# A nanobody against a Herpetosiphon polyketide cyclase/dehydrase

The nanobody covered a largely helical surface of its target, a polyketide cyclase/dehydrase from Herpetosiphon. The C-terminal helix offered a hydrophobic patch, and a helix and loops nearer the N-terminus added charged and polar groups. All structures and binding outcomes here were computed predictions, not measurements.

Target: MPIGQVAFVNHCDIAAPRELCFRYISDFTHDPEWWLPVTSSQRICGQGLGAIYEQVASVGVLHFSSLIEITAYHPEQSMAFTITSHGVMHCQVQYDFSDHGGITTFTMSSTISFLPMWIRLIAPIFKGLLIQQVTSHFAILKQQIEMLAAVEA

Starting nanobody: QVQLQESGGGLVQAGGSLRVSCAASGRTISDLSMAWFRQAPGKEREFLAAMRWDGSLKYGDSVRGRFTISRDYAKNSVDLQLDGLRPEDTAVYYCAAVYREYDGDYFTYHIYWGQGTQVTVSS

Co-folded model of the target and the binder:
């Protein structure tokens, strides 16, 4: 594992049909609704496999632009994508969806490579904080999808 | 681009009634599924009732028989009649709207929330 690379897995159980979970989560234009730092997200081209999104995130006074490219797409089951923020990071992400008893388990597997040397040196130390941050965003996601399911499902 | 404005909240004695209203702007309510939720301090947001775009109705278990959802096309609003109110019904009442945007066979959801209206039920 290269220095400055962080890999982790997060999951949550969502009381909603797998199709609804996949449809909401796989459309990255929803990311500002549950990813706290993301302030905008737009589809540039494509649908499903090969689709490109541009996102802007803000951390304090800093603004980051990122491109998302969907690299694998299996509706309702799984998808994979990359996130690239020029000069900052490259991330490979896998989403998996499984159904058991009307509850969807959503799993996010991430590998982040940071480019700036100072971030690369400290990234492994803060892995636990990164995982905790993702977990808190998953709580927002769960609420959003369960409320959507209450109305639409 | 849907904006929701709740109104009609207030203070009422136990056993009383209130009517809360949610006015939508930006789209006609015939294109939306509209719903009411509530949230008491320290509790999770709870589903109360929905009127789907096709006119079908859903009610949450805790309010079945006491609350009635209805549409007012002239005001472009969805109303919730709250009857038989109890102190445990004290909460902020939120309106939500869901719009399905289609592009061929693909669609996505757009979810909009109002800012809420306070309902306080005294014993």
């Amino acid at each position: 594992m290269p220095i400055g690379q962080v890999a982790f897995v997060n999951h949550c159980d969502i009381a909603a049909p797998r199709e609804l979970c996949f449809r909401y989560i796989s459309d990255f234009t929803h990311d500002p609704e549950w990813w706290l730092p993301v302030t905008s997200s737009q589809r540039i081209c494509g649908q499903g496999l090969g689709a490109i999104y541009e996102q802007v995130a803000s951390v304090g006074v800093l603004h980051f632009s990122s491109l998302i490219e969907i690299t694998a797409y299996h509706p309702e089951q799984s998808m994979a994508f990359t996130i690239t923020s020029h000069g900052v990071m490259h991330c490979q992400v896998q989403y998996d969806f499984s159904d058991h008893g009307g509850i969807t388990t959503f799993t996010m597997s991430s590998t982040i490579s940071f480019l700036p040397m100072w971030i690369r040196l400290i990234a492994p130390i803060f892995k636990g904080l990164l995982i905790q941050q993702v977990t808190s965003h998953f709580a927002i996601l769960k609420q959003q999808i369960e409320m959507l399911a209450a109305v639409e499902a | 681009q849907v904006q929701l404005q709740e109104s009609g909240g207030g203070l009422v004695q136990a056993g009383g009634s209130l009517r809360v209203s949610c006015a939508a702007s930006g789209r006609t309510i015939s294109d939306l599924s509209m719903a009411w939720f509530r949230q008491a301090p320290g509790k999770e947001r709870e589903f109360l009732a929905a009127m789907r775009w096709d006119g079908s109705l859903k009610y949450g278990d805790s309010v079945r028989g006491r609350f009635t959802i209805s549409r007012d096309y002239a005001k472009n609003s969805v109303d919730l009649q709250l009857d038989g109110l109890r102190p445990e019904d004290t909460a902020v009442y939120y309106c939500a709207a869901v719009y399905r945007e289609y592009d061929g066979d693909y669609f996505t959801y757009h979810i909009y929330w109002g800012q809420g209206t306070q309902v306080t039920v005294s014993s």

Numbering is sequential along each chain, with no antibody scheme. Every swap was in the nanobody, and each mutant was compared with the incumbent, the best design up to that point.

## CDR3 beside target R23

F107Y added a hydroxyl to a ring that packed against target R23, which also hydrogen-bonded to this residue's backbone. The modelled interface deteriorated sharply. No reliable pose emerged, leaving no contacts to explain why so small a change mattered.

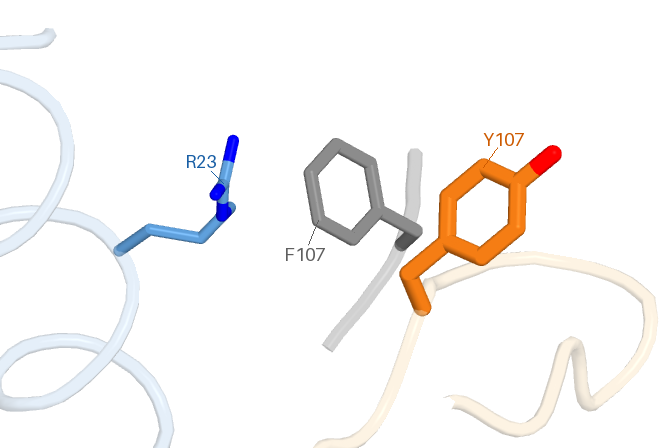
F107Y beside target R23, with the old side chain gray, the new one orange and target residues blue. In every panel, a dashed line is a polar contact in that particular model; only those that persist from model to model count as bonds in the text.

F107N replaced the same ring on target R23 with a small amide. This caused a large deterioration in the modelled interface, and the binding pose was uncertain. Asparagine probably offered too little flat surface for the arginine to lie against.

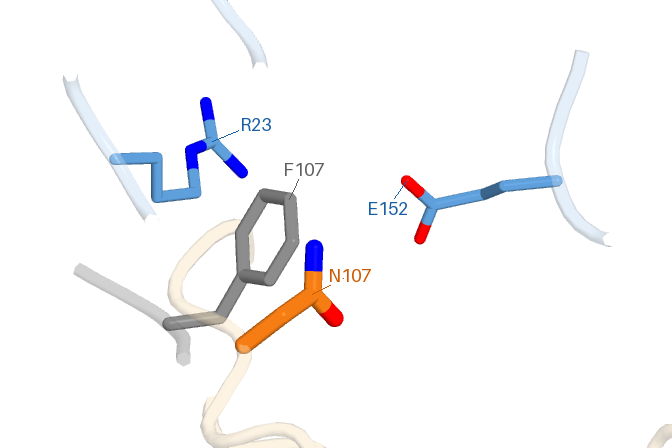
F107N with target R23 and E152.

## The CDRs around target E152

S33V removed the CDR1 hydroxyl that hydrogen-bonded to target E152. The modelled interface deteriorated badly, with no dependable placement of the nanobody. Valine cannot donate that bond, and its branching may have crowded the carboxylate.

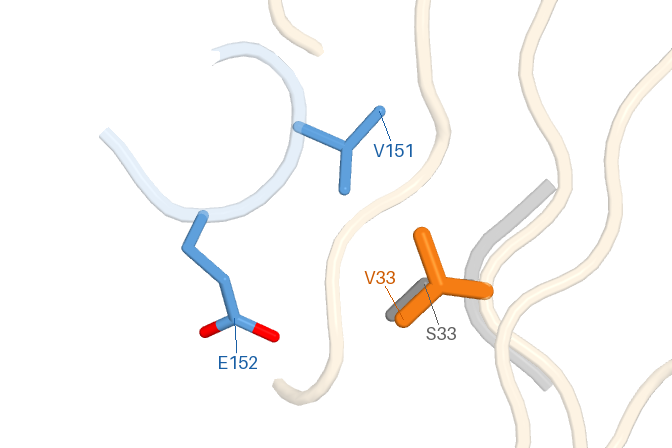
S33V with target V151 and E152.

Y109D put an acid in place of a CDR3 ring that packed on target R23, L148 and E152; the residue's backbone also bonded to target H30. The modelled interface held about level, and the incumbent stayed. Aspartate packed only on L148, and the pose shifted. Binder S33 lost its bond to E152, while binder E44 gained a salt bridge to target K142. New contacts in the shifted pose may have offset the losses.

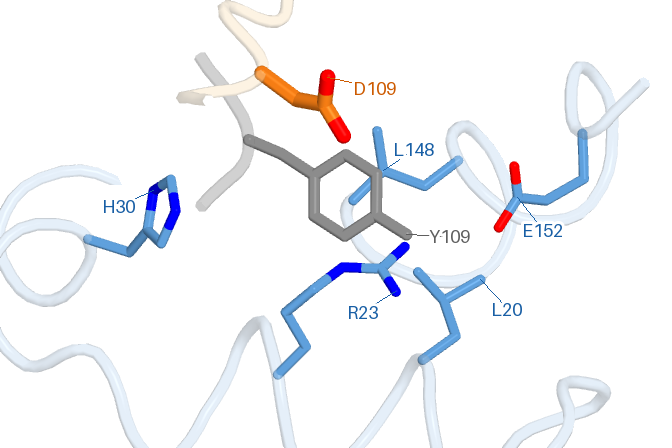
Y109D with target L20, R23, H30, L148 and E152.

S33K exchanged the serine bonded to target E152 for a long cation. The result was a steep deterioration of the modelled interface. Lysine formed a salt bridge with E152 and packed on it and target V151, but binder R52 and V98 lost their contacts with E152. Complementary charge apparently could not make up for disturbing the neighbors.

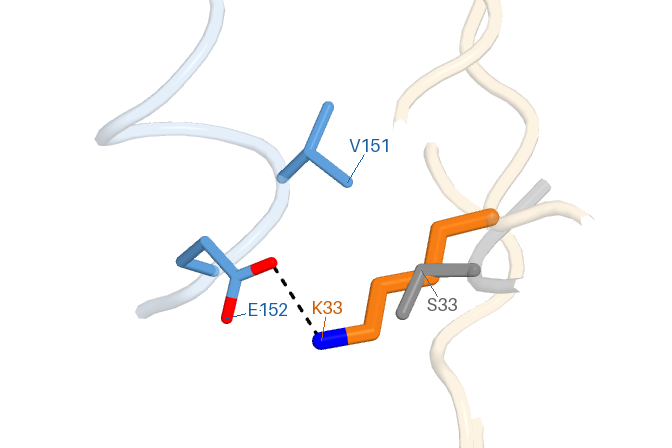
S33K with target V151 and E152.

R100H shortened the CDR3 side chain that formed a salt bridge with target E152. The modelled interface deteriorated greatly, and no pose could be trusted. Histidine, mostly neutral, probably lacked the reach and charge that this incumbent relied on.

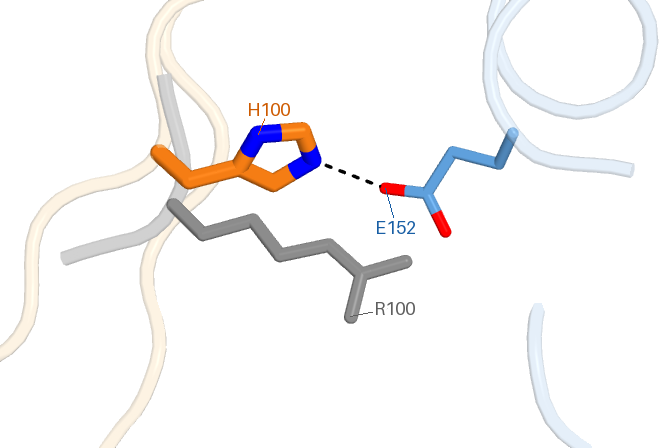
R100H with target E152.

## CDR1 and CDR2 at the end of the C-terminal helix

R52W placed an indole where a CDR2 arginine hydrogen-bonded to the backbone of target E152. Here the modelled interface deteriorated severely, with no convincing complex. A rigid, bulky ring may have been unable to approach the backbone as the flexible arginine had.

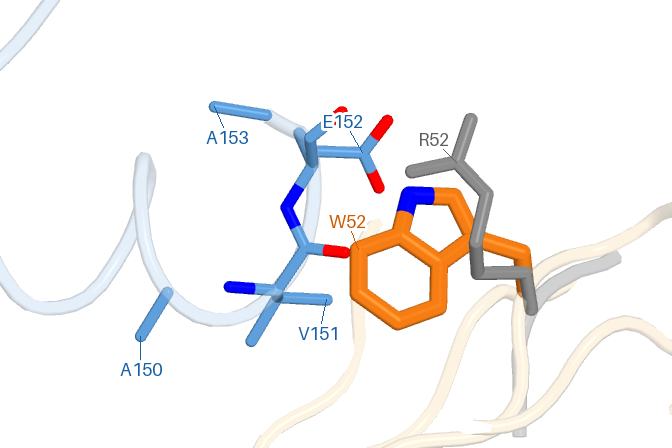
R52W laid onto the earlier design's pose, with target A150, V151, E152 and A153.

A35D introduced a charge at a CDR1 alanine that only grazed target V151. A large deterioration of the modelled interface followed, and the pose was unresolved. Burying a carboxylate beside the hydrophobic face of the helix was probably costly.

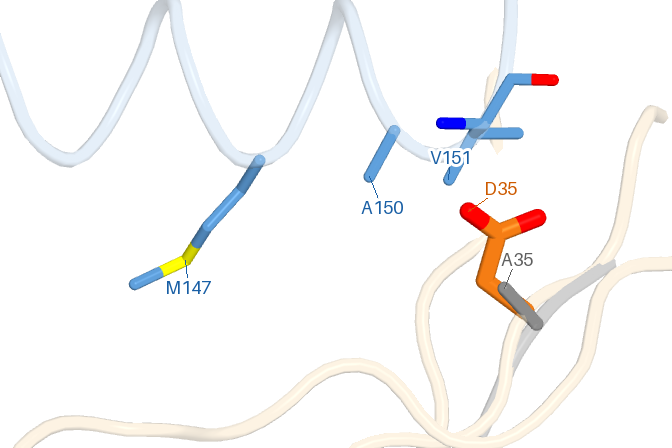
A35D laid onto the earlier design's pose, with target M147, A150 and V151.

## Polar contacts with target D27, H30 and E152

T108N changed the CDR3 threonine that hydrogen-bonded to target D27 and H30. The modelled interface deteriorated. Asparagine made neither bond and merely brushed D27, and binder Y106 also lost its bond to D27. The amide seemed to have the wrong geometry for this polar cluster.

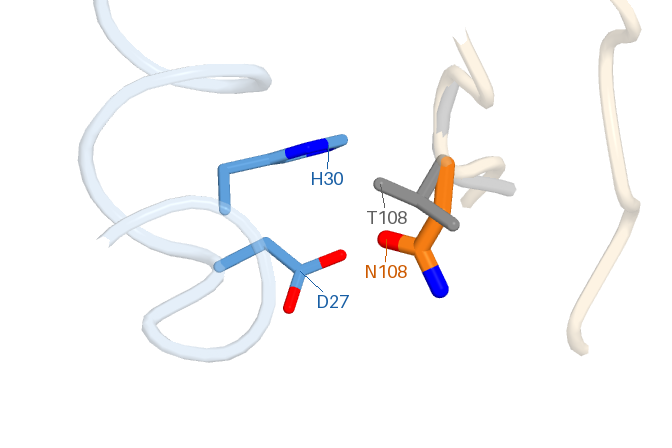
T108N with target D27 and H30.

S33D set an acid where serine donated a hydrogen bond to target E152. The modelled interface deteriorated, though less than with valine or lysine. Aspartate packed on target V151 without that bond. Binder Y109 gained a bond to E152, but framework F37 and R45 lost packing on target V151 and M147, respectively. Repulsion between the acids may have nudged the nanobody along the helix.

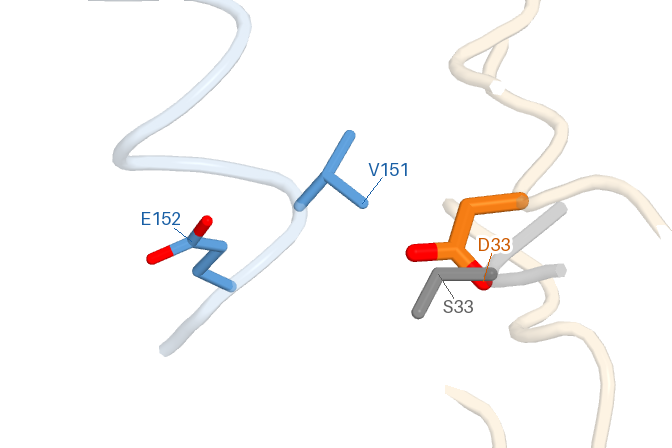
S33D with target V151 and E152.

T108P replaced the threonine bonded to target D27 and H30 with proline. The modelled interface deteriorated heavily, and no credible pose was found. Proline has no hydrogen-bond donor and may also have distorted the loop.

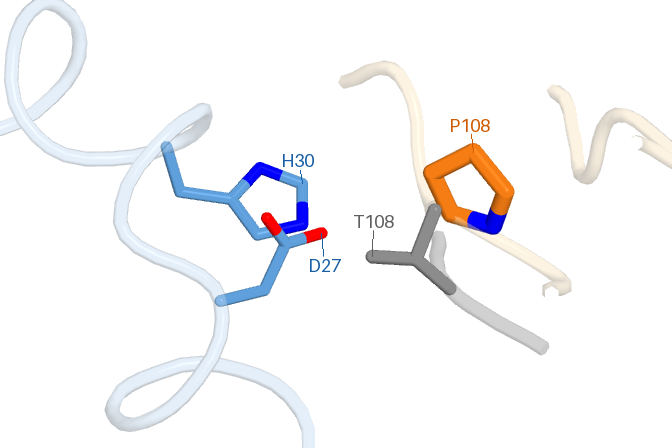
T108P with target D27 and H30.

## CDR3 across the two helices and nearby loops

I111L moved the branch point of a side chain that packed on target Y24 and L148. The modelled interface improved, and this mutant became the incumbent. Leucine made only a glancing contact with target Q144, so its contacts did not explain the gain. It may have let CDR3 settle more comfortably.

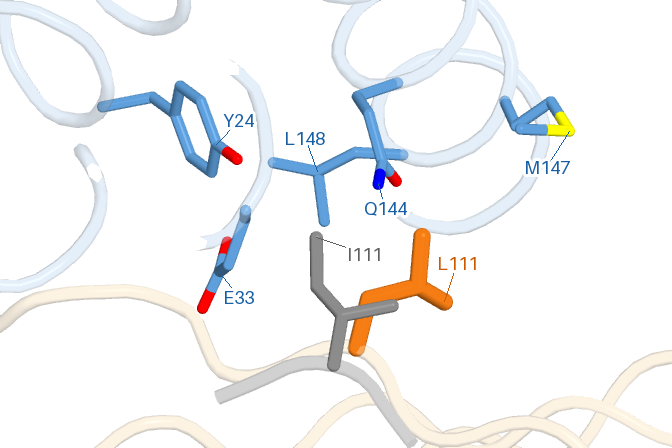
I111L with target Y24, E33, Q144, M147 and L148.

Y109N, made on the new incumbent, removed a ring that packed on target L20, R23, L148 and E152, at a residue whose backbone bonded to target H30. The modelled interface deteriorated drastically, with no well-defined pose. Lost packing was a plausible cause, but similarly small aspartate had been tolerated earlier, so the pose shift or background may have mattered.

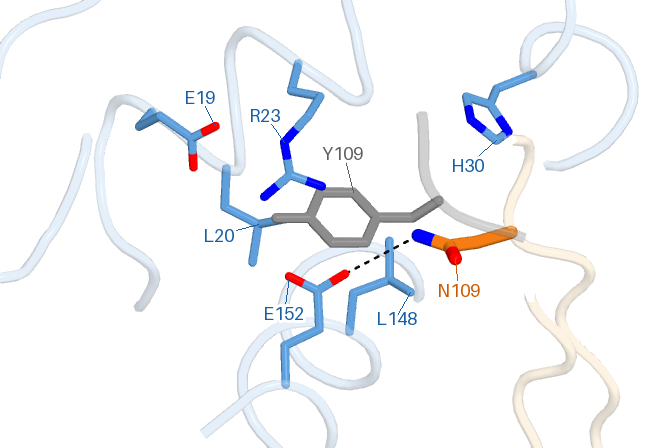
Y109N with target E19, L20, R23, H30, L148 and E152.

Y106R substituted a cation for a tyrosine that hydrogen-bonded to target D27 and packed on target Q47. This swap made the modelled interface deteriorate. Arginine formed no salt bridge with D27 and scarcely reached Q47. Binder R45 moved from target M147 to Q143, and binder A35 lost packing on target V151. The ring probably steadied this edge better than a flexible chain could.

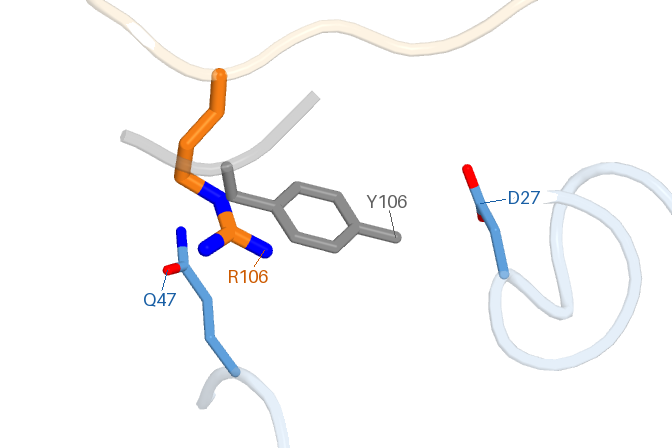
Y106R with target D27 and Q47.

F107D offered target R23 an opposite charge in place of the phenylalanine that packed on it and bonded to it through the backbone. The modelled interface deteriorated by a wide margin. The salt bridge formed, but both original contacts vanished, and binder A35, F37 and R45 lost packing on the C-terminal helix. As with asparagine, the missing ring was the likely problem.

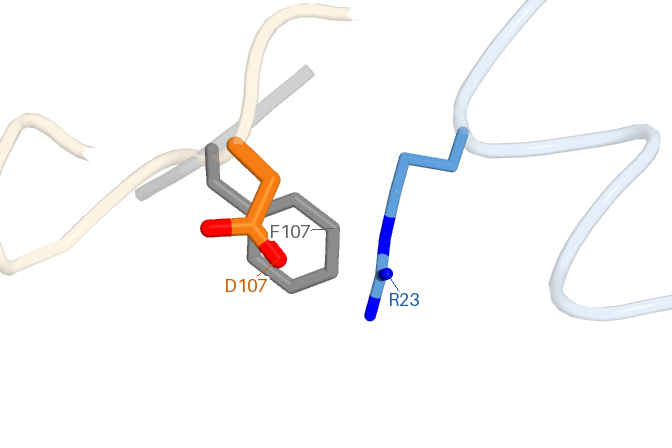
F107D with target R23.

Y109F deleted only the hydroxyl of the tyrosine lying against target L20, R23, L148 and E152. The modelled interface deteriorated strongly. The ring kept its packing, but the backbone bond to target H30 disappeared, as did the bonds from binder F107 to target R23 and binder K58 to target A153. The hydroxyl may have helped position the loop, although the contacts did not show how.

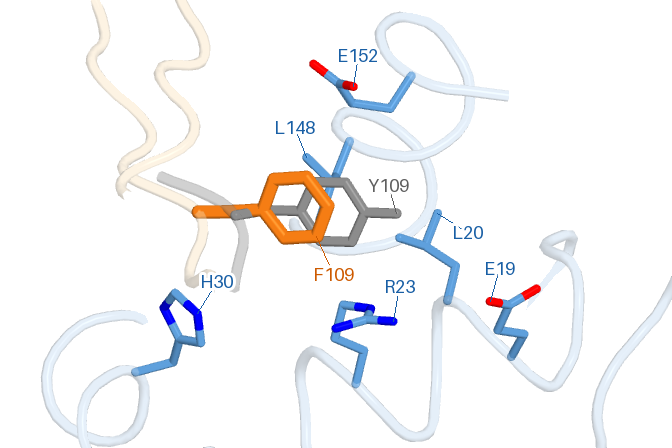
Y109F with target E19, L20, R23, H30, L148 and E152.

F107Y was made on the incumbent carrying L111, where phenylalanine still packed on target R23 and bonded to it through the backbone. The modelled interface improved, and the swap was kept. Tyrosine packed on target R23 and E19 and hydrogen-bonded to E19. Binder Y106 gained packing on target G48 and Y73, and binder T108 bonded to the R23 backbone. Both lost their bonds to target D27, and binder R100 lost its salt bridge. Since this swap had fared badly with I111, leucine perhaps allowed a loop arrangement that brought the hydroxyl to E19.

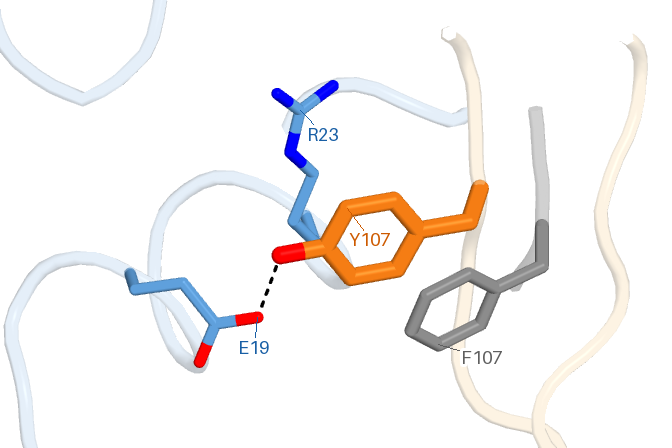
F107Y with target E19 and R23.

## The whole interface

The best design carried F107Y/I111L. Its modelled interface was confidently predicted and greatly improved over the start.

Final nanobody: QVQLQESGGGLVQAGGSLRVSCAASGRTISDLSMAWFRQAPGKEREFLAAMRWDGSLKYGDSVRGRFTISRDYAKNSVDLQLDGLRPEDTAVYYCAAVYREYDGDYYTYHLYWGQGTQVTVSS

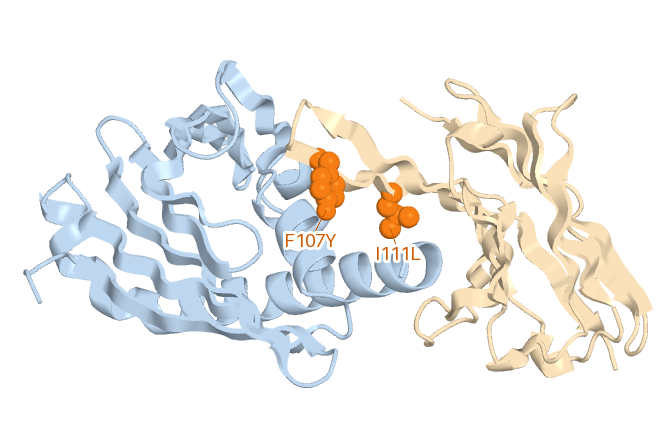
The final complex, with the target pale blue, the nanobody pale orange and side chains that differ from the start as orange spheres.

The predictions favored nonpolar cover for target M147, L148, A150 and V151, supplied by binder A35, F37, F47, V98, L111, W113 and the stem of R45. Near the helix end they favored a small, neutral donor, binder S33, for target E152, while binder K58 bonded to the target backbone. Binder R52 and R100 were each preferred to the one alternative tried, although neither kept its bond in the final model.

In CDR3, the predictions favored tyrosine at 106 against the target's loop at Q47 and G48, threonine at 108 for target H30, and tyrosine at 109 spanning both helices. Position 107 called for an aromatic ring on target R23, with tyrosine preferred only alongside L111.

They disfavored an acid at binder position 35, larger side chains at 33, proline at 108, and trading the rings at 106 or 107 for charges. Even where a swap created a salt bridge to target R23 or E152, it did not repay the contacts it displaced.